Tuning a minibinder against a RelE/ParE family toxin

The starting design is an 87-residue minibinder that rests its first two helices against a type II toxin-antitoxin system RelE/ParE family toxin from Phascolarctobacterium. All structures and binding effects here come from computation, with nothing measured.

Target sequence: MNVLQKRTFKQAYKKLYPSEKYVVDCEIKKLLENPEIGVQKKQDLRGVYVHKFYITNTLYLLAYTYDPVTLRLILLGVHENFYKNLKIAIK

Starting design: QDPLEAFRMLYLTNSSPAVSLGVPLVYETLSFVEAGDERQALRQLRRLIRAARRMSPASRRIAEAAIRELRREIRRGRRRMAAAGLQ

The predicted pose of the binder on its target:
């Protein structure tokens, strides 16, 4: 399975400390093994999945899409404004 | 291209134990550079160099490019510390 990263994901990822980047990479690897573990969204976010995980004591959300050959990473962030930003990112 | 991103992609798509052991060493090296601890950064980099010797030839080439980039990051970190400490 190939990995594609939207600019919106890359921008958020770049701001992370190296230890946080490693946690995110481990979670991406879980999605490559089983992309169905995220929660499928509805309506204007139809086809988008969100995977939640902790980095230390902070809950992070990772929005993505997938098909049989590609995992597409859309957005990474904390819950505050996440879905507002996600709707902007997929336009 | 960005050699650290290429090694990261190798990790994400490769199940090799040697690659998997190498990835946290990249992040540890960068963390020590950010902290201004060149000695520890070099120590983690040497561990990554040893791990790269156990990789396949193709994976090792990617890891070696990442190692060269980490050396550049260590030099940049050294220059930042020198500039801050000279004042």
């Amino acid at each position: 399975m190939n990995v594609l990263q939207k600019r919106t994901f890359k921008q958020a990822y770049k701001k992370l400390y190296p230890s946080e980047k490693y946690v995110v990479d481990c979670e991406i690897k879980k999605l490559l093994e089983n992309p169905e573990i995220g929660v499928q969204k509805k309506q204007d976010l139809r086809g988008v999945y969100v995977h939640k995980f902790y980095i230390t004591n902070t809950l992070y959300l990772l929005a993505y899409t997938y098909d049989p050959v590609t995992l597409r990473l859309i957005l990474l962030g904390v819950h505050e404004n996440f879905y507002k930003n996600l709707k902007i990112a997929i336009k | 291209q960005d050699p650290l991103e290429a090694f990261r992609m190798l990790y994400l798509t490769n199940s090799s134990p040697a690659v998997s052991l190498g990835v946290p060493l990249v992040y540890e090296t960068l963390s020590f550079v950010e902290a201004g601890d060149e000695r520890q950064a070099l120590r983690q980099l040497r561990r990554l160099i040893r791990a790269a010797r156990r990789m396949s030839p193709a994976s090792r080439r990617i890891a070696e490019a990442a190692i060269r980039e980490l050396r550049r990051e260590i030099r940049r970190g050294r220059r930042r510390m020198a500039a801050a400490g000279l004042q």

The site is mostly helical, with the target's Gln5 contributed by a strand. The binder's first helix presents Glu5, Arg8, Tyr11 and Leu12 to the target's Gln5, Tyr13, Asp25, Ile28 and Lys29, and the following loop also reaches Lys29. From the second helix, Val23, Pro24, Tyr27 and Leu30 cover a patch around the target's Pro18, Lys21 and Tyr22.

1. The first variant is Glu5→Lys/Glu34→Tyr. Glu5, in the binder's first helix, hydrogen-bonds to the target's Gln5, while Glu34, in the second, grazes the target's Tyr17 and Pro18. The result is predicted to be a far looser binder than the starting design. Tyr34 settles against Pro18, but Lys5 finds no lasting partner. Lysine cannot accept a hydrogen bond as glutamate does, which may matter, though either mutation could be responsible.

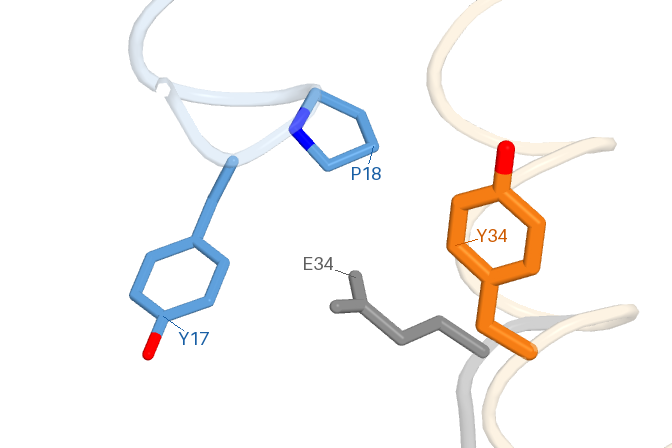
Glu34→Tyr beside the target's Tyr17 and Pro18, with the old side chain gray, the new one orange and target residues blue. In every panel, a dashed line is a polar contact in that particular model; the discussion ignores those that don't recur across predictions.

2. Ser31→Asp changes a second-helix residue that only brushes the target's Pro18 and Ser19. With it, the binder is predicted to hold the target less firmly. Asp31 presses against Pro18, whose nonpolar ring probably offers nothing to repay crowding a charged group.

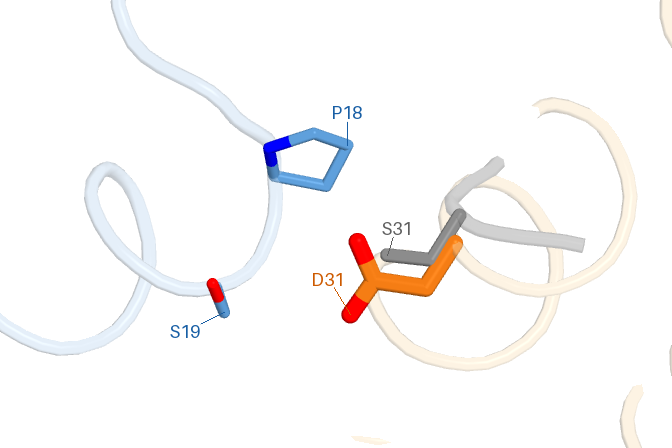
Ser31→Asp with the target's Pro18 and Ser19.

3. Glu5→Arg/Tyr27→Phe alters the binder's partner for target Gln5 and a central second-helix residue. Tyr27 hydrogen-bonds to the target's Tyr13 and Asp25 and lies against its Pro18, Lys21 and Tyr22. We'd expect much weaker binding than the starting design's. No reliable bound arrangement emerges. Phenylalanine lacks the hydrogen-bonding hydroxyl and arginine reverses a charge, so both are plausible causes.

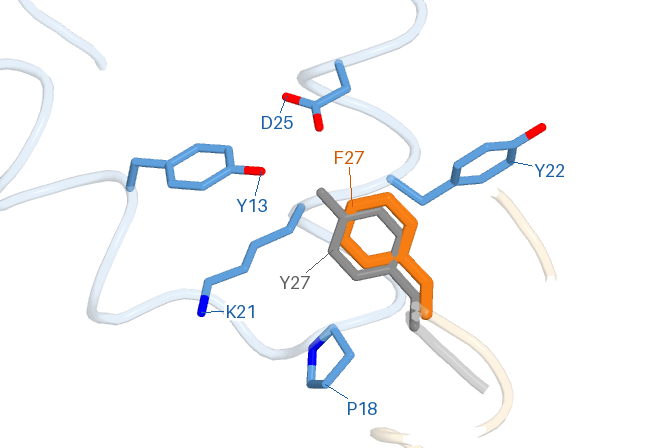
Tyr27→Phe among the target's Tyr13, Pro18, Lys21, Tyr22 and Asp25.

4. Asn14→Gly/Tyr27→Asn replaces that same tyrosine and a binder loop residue whose backbone hydrogen-bonds to the target's Lys29. This variant is modelled as a far weaker binder. Gly14 keeps the backbone bond, but Asn27 reaches only target Pro18, and the binder's Val23 and Leu30 lose their contacts too. That points toward the missing ring, although glycine could also loosen the loop.

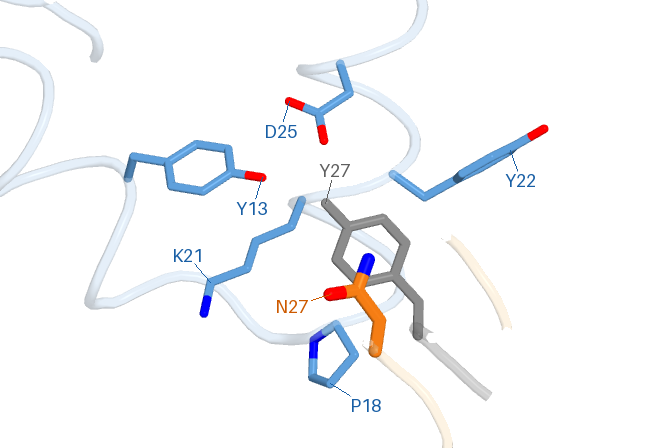
Tyr27→Asn with the target's Tyr13, Pro18, Lys21, Tyr22 and Asp25.

5. Ser20→Asp/Leu30→Val changes the second helix, where Ser20 skims the target's Lys29 and Leu30 leans on its Pro18. This sequence is predicted to bind more tightly than the starting design. Asp20 forms a salt bridge with Lys29, and the smaller Val30 still meets Pro18. The charge pair is an appealing explanation, but neither mutation is tested alone. Both carry forward as the best design so far.

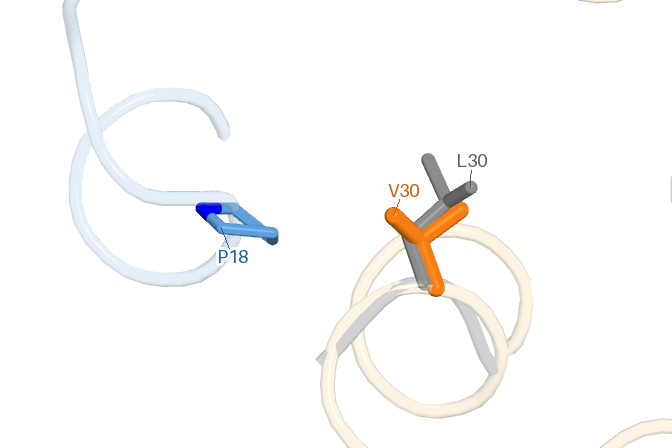
Leu30→Val next to the target's Pro18.

6. Tyr11→Phe removes the hydroxyl from a first-helix ring that lies against the target's Asp25 and Lys29, while its backbone hydrogen-bonds to Lys29. In predicted binding, it roughly matches the best design so far. Phe11 preserves these contacts, suggesting that the hydroxyl adds little. The mutation is not kept.

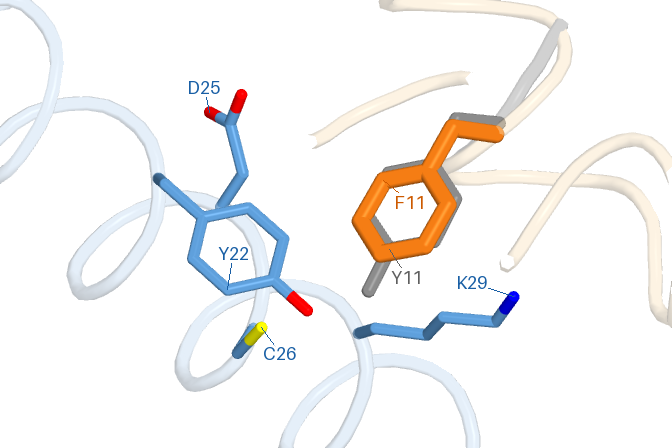
Tyr11→Phe with the target's Tyr22, Asp25, Cys26 and Lys29.

7. Next comes Leu12→Val/Tyr27→Val. The binder's Leu12 nestles against the target's Asp25 and Ile28, and Tyr27 spans the patch from target Pro18 to Asp25. The computed result is a far looser binder than the best design so far. The model cannot place it with confidence. Short, branched valines probably leave gaps under both helices, though their separate costs are unknown.

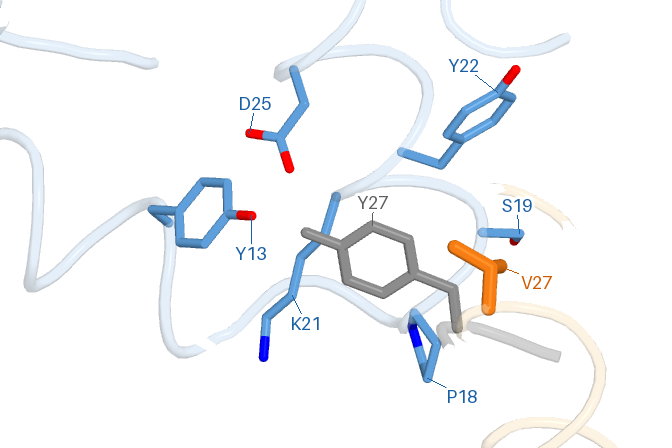
Tyr27→Val with the target's Tyr13, Pro18, Ser19, Lys21, Tyr22 and Asp25.

8. In Arg8→Gly/Glu34→Tyr, the binder's Glu34 starts at the fringe of target Pro18. Arg8, in the first helix, hydrogen-bonds to the target's Gln5 and Tyr13, lies along Tyr13 and Asp25, and forms a salt bridge with Asp25. With these mutations, the binder is expected to hold on much less firmly. Its placement becomes uncertain. Glycine removes that whole network and tends to destabilize helices, making it the likelier cause, but Tyr34 cannot be cleared.

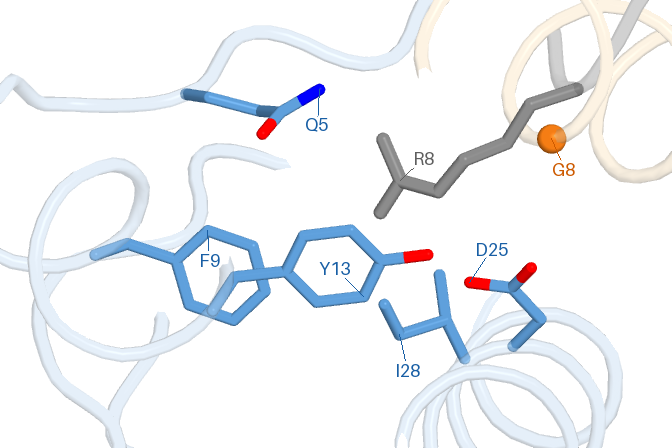
Arg8→Gly with the target's Gln5, Phe9, Tyr13, Asp25 and Ile28.

9. Glu5→Asp shortens the binder side chain that hydrogen-bonds to the target's Gln5, while keeping its charge. We'd expect binding to be far weaker than for the best design so far. Asp5 hardly reaches Gln5, and the backbone bond from binder Asn14 to target Lys29 also disappears. Negative charge alone seems insufficient here, and the position probably needs glutamate's length as well.

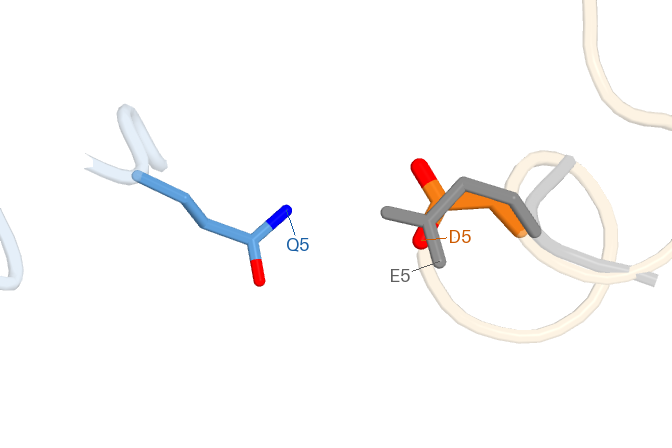
Glu5→Asp opposite the target's Gln5.

10. Val23→Trp/Glu34→Leu changes the second helix, where Val23 rests on the target's Tyr22 and Glu34 just reaches its Pro18. The variant is predicted to be a weaker binder than the best design so far. Trp23 trades the Tyr22 contact for a hydrogen bond to target Asp25, and Leu34 sits against Pro18. The bulky indole may fit poorly beside Tyr22, but the leucine could share the cost.

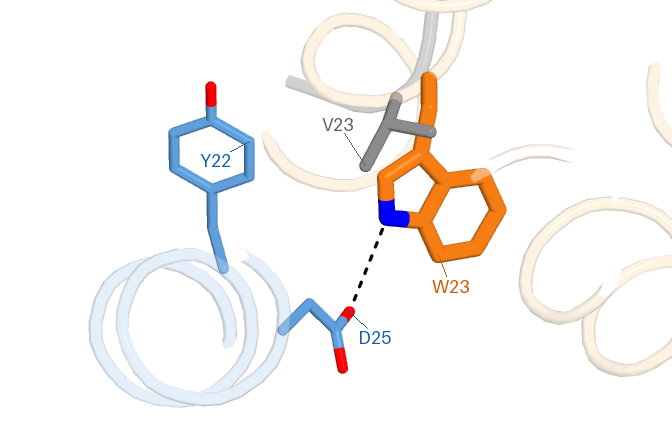
Val23→Trp with the target's Tyr22 and Asp25.

11. Glu5→Leu/Leu12→Val replaces the first-helix residues that meet the target's Gln5 and its Asp25 and Ile28, respectively. This sequence is modelled to bind far more loosely, and it yields no dependable complex. Leucine's side chain cannot hydrogen-bond to Gln5, and valine may fall short of Ile28. Their effects cannot be separated.

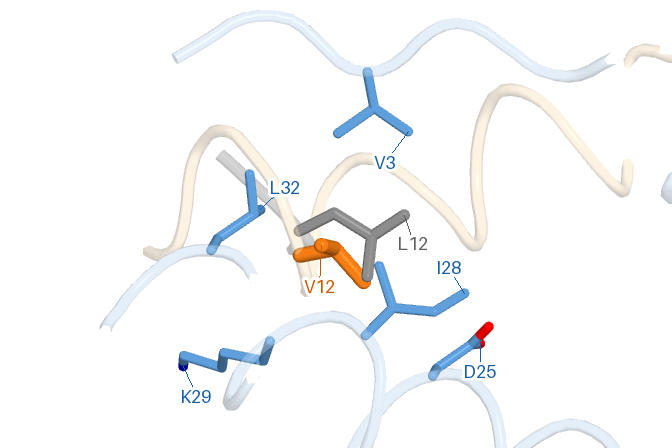
Leu12→Val with the target's Val3, Asp25, Ile28, Lys29 and Leu32.

12. Tyr11→Phe/Ser31→Asp combines earlier mutations, at the binder ring over target Asp25 and Lys29 and the serine near target Pro18 and Ser19. Its predicted binding falls far below that of the best design so far. Phe11 keeps its contacts and adds target Tyr22, while Asp31 moves against Pro18 and binder Val30 loses touch with it. Since Phe11 alone changes little and Asp31 alone hurts, the aspartate is the likely cause.

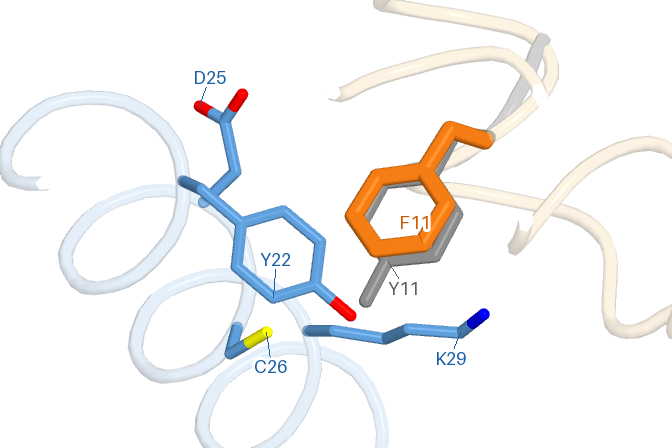
Tyr11→Phe near the target's Tyr22, Asp25, Cys26 and Lys29.

13. Tyr11→Ser swaps the binder ring covering target Asp25 and Lys29 for a small polar side chain. The outcome is a much looser predicted binder. Ser11 hydrogen-bonds to Lys29 and binder Leu12 gains contact with it, but Asn14 loses its backbone bond, and Val23 and Tyr27 both leave the target's Tyr22. Given that phenylalanine is tolerated, the ring's bulk seems to help seat both helices.

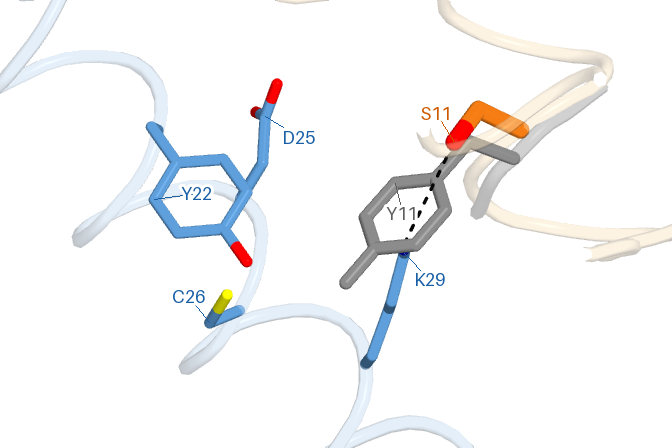
Tyr11→Ser with the target's Tyr22, Asp25, Cys26 and Lys29.

14. Ser15→Asp changes a binder loop residue in glancing contact with the target's Lys29. With it, the binder is computed to hold the target far less firmly. Asp15 makes no persistent contact, despite the nearby positive charge. The contacts don't explain so large a loss, though a disturbed loop is possible.

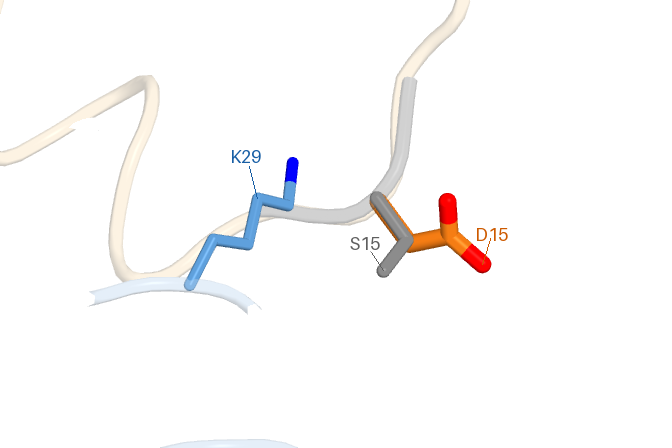
Ser15→Asp near the target's Lys29.

15. Asp20→Glu/Pro24→Ser alters the second helix's salt bridge to target Lys29 and a proline resting on target Tyr22. We'd expect binding about on par with the best design so far. Glu20 keeps the bridge, Ser24 still meets Tyr22, and binder Ser31 comes against target Pro18. Both positions appear to have some latitude, at least in combination, but neither mutation is kept.

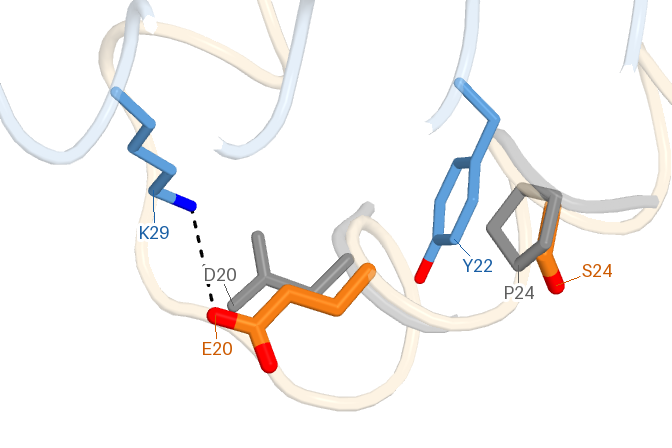
Asp20→Glu/Pro24→Ser with the target's Tyr22 and Lys29.

16. Thr13→Val/Tyr27→Asp changes a first-helix residue that skirts the target's Met1 and Val3, along with the tyrosine bonded to target Tyr13 and Asp25. This variant is predicted to be a far weaker binder, and its position on the target is unresolved. Asp27 removes the ring and would bring negative charge near Asp25, a likely problem, though Val13 is untested alone.

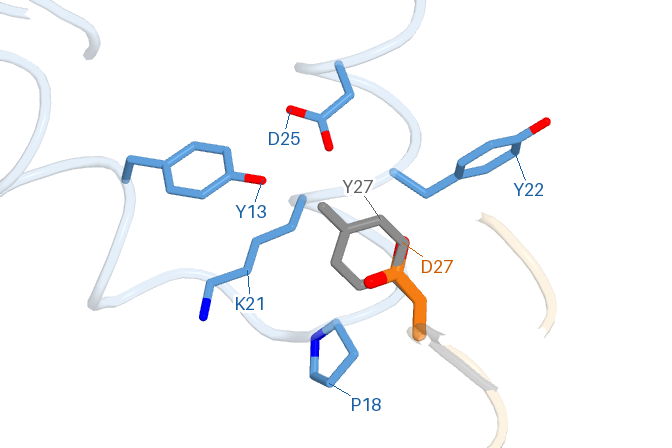
Tyr27→Asp, laid onto the earlier design's pose, with the target's Tyr13, Pro18, Lys21, Tyr22 and Asp25.

17. Val23→Leu lengthens the second-helix side chain that sits on the target's Tyr22. This sequence is expected to bind more tightly than the best design so far. Leu23 retains Tyr22 and extends to target Asp25. It probably fills spare room without tryptophan's bulk, and leucine also suits helices better than valine. The mutation carries forward.

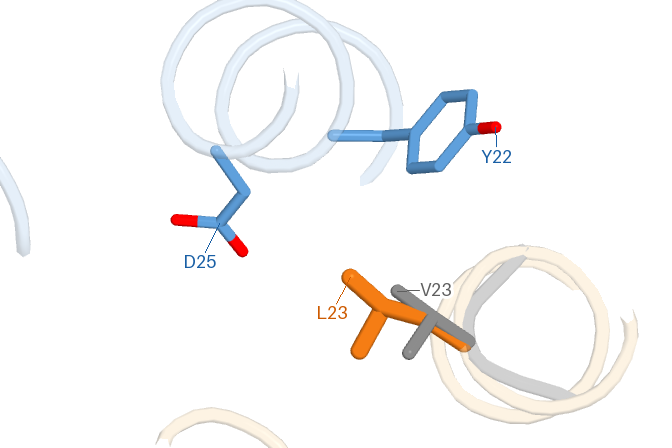
Val23→Leu with the target's Tyr22 and Asp25.

18. Glu34→Lys reverses a binder charge at the edge of the site, just within reach of target Pro18. Its predicted binding about equals that of the best design so far. Lys34 has no consistent target contact, while binder Leu12 picks up target Lys29. The sign of the charge seems to matter little at this outlying position, and the mutation is not kept.

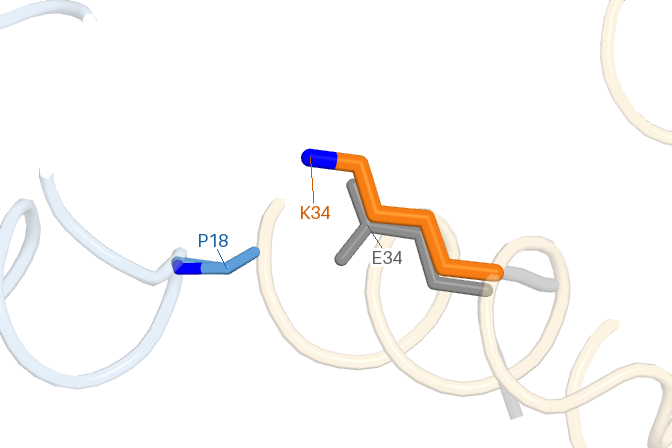
Glu34→Lys near the target's Pro18.

The best design overall is variant 17, carrying Ser20→Asp/Val23→Leu/Leu30→Val. It is predicted to bind far better than the starting design, with a confidently modelled interface.

Final design: QDPLEAFRMLYLTNSSPAVDLGLPLVYETVSFVEAGDERQALRQLRRLIRAARRMSPASRRIAEAAIRELRREIRRGRRRMAAAGLQ

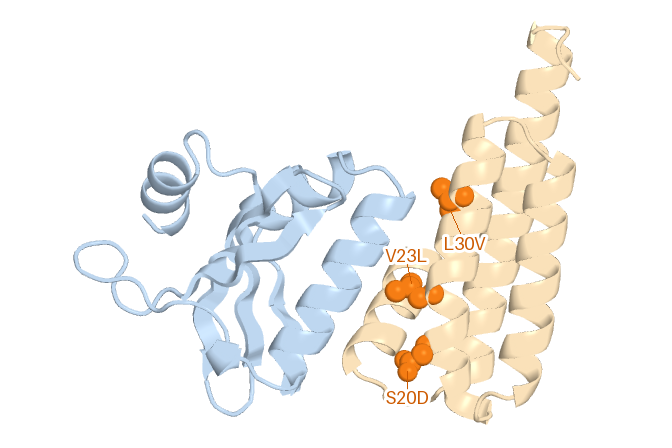
The final complex, with the target pale blue, the binder pale orange and side chains that differ from the start as orange spheres.

The predictions favor a binder that surrounds the target's Asp25 and Lys29 while reaching its Gln5 on one side and Pro18 on the other. In the first helix, that means glutamate at position 5 for its reach to Gln5, and an aromatic ring at 11, either tyrosine or phenylalanine. Arg8, paired with target Asp25, and Leu12, against target Ile28, look worth keeping, though they are only changed alongside other residues.

In the second helix, the predictions favor an acid at 20 facing target Lys29, leucine at 23 against target Tyr22 and Asp25, and valine at 30 on target Pro18, with the gains at 20 and 30 seen only together. Tyr27 offers both a ring and a hydrogen-bonding hydroxyl, and every variant replacing it fares far worse, albeit always with a second mutation. Position 24 appears to accept serine, and 34 accepts lysine.

The changes to avoid are aspartate at binder positions 5, 15 or 31, serine at 11, and possibly a ring as large as tryptophan's at 23. In these models, a new contact rarely makes up for disturbing the ones around it.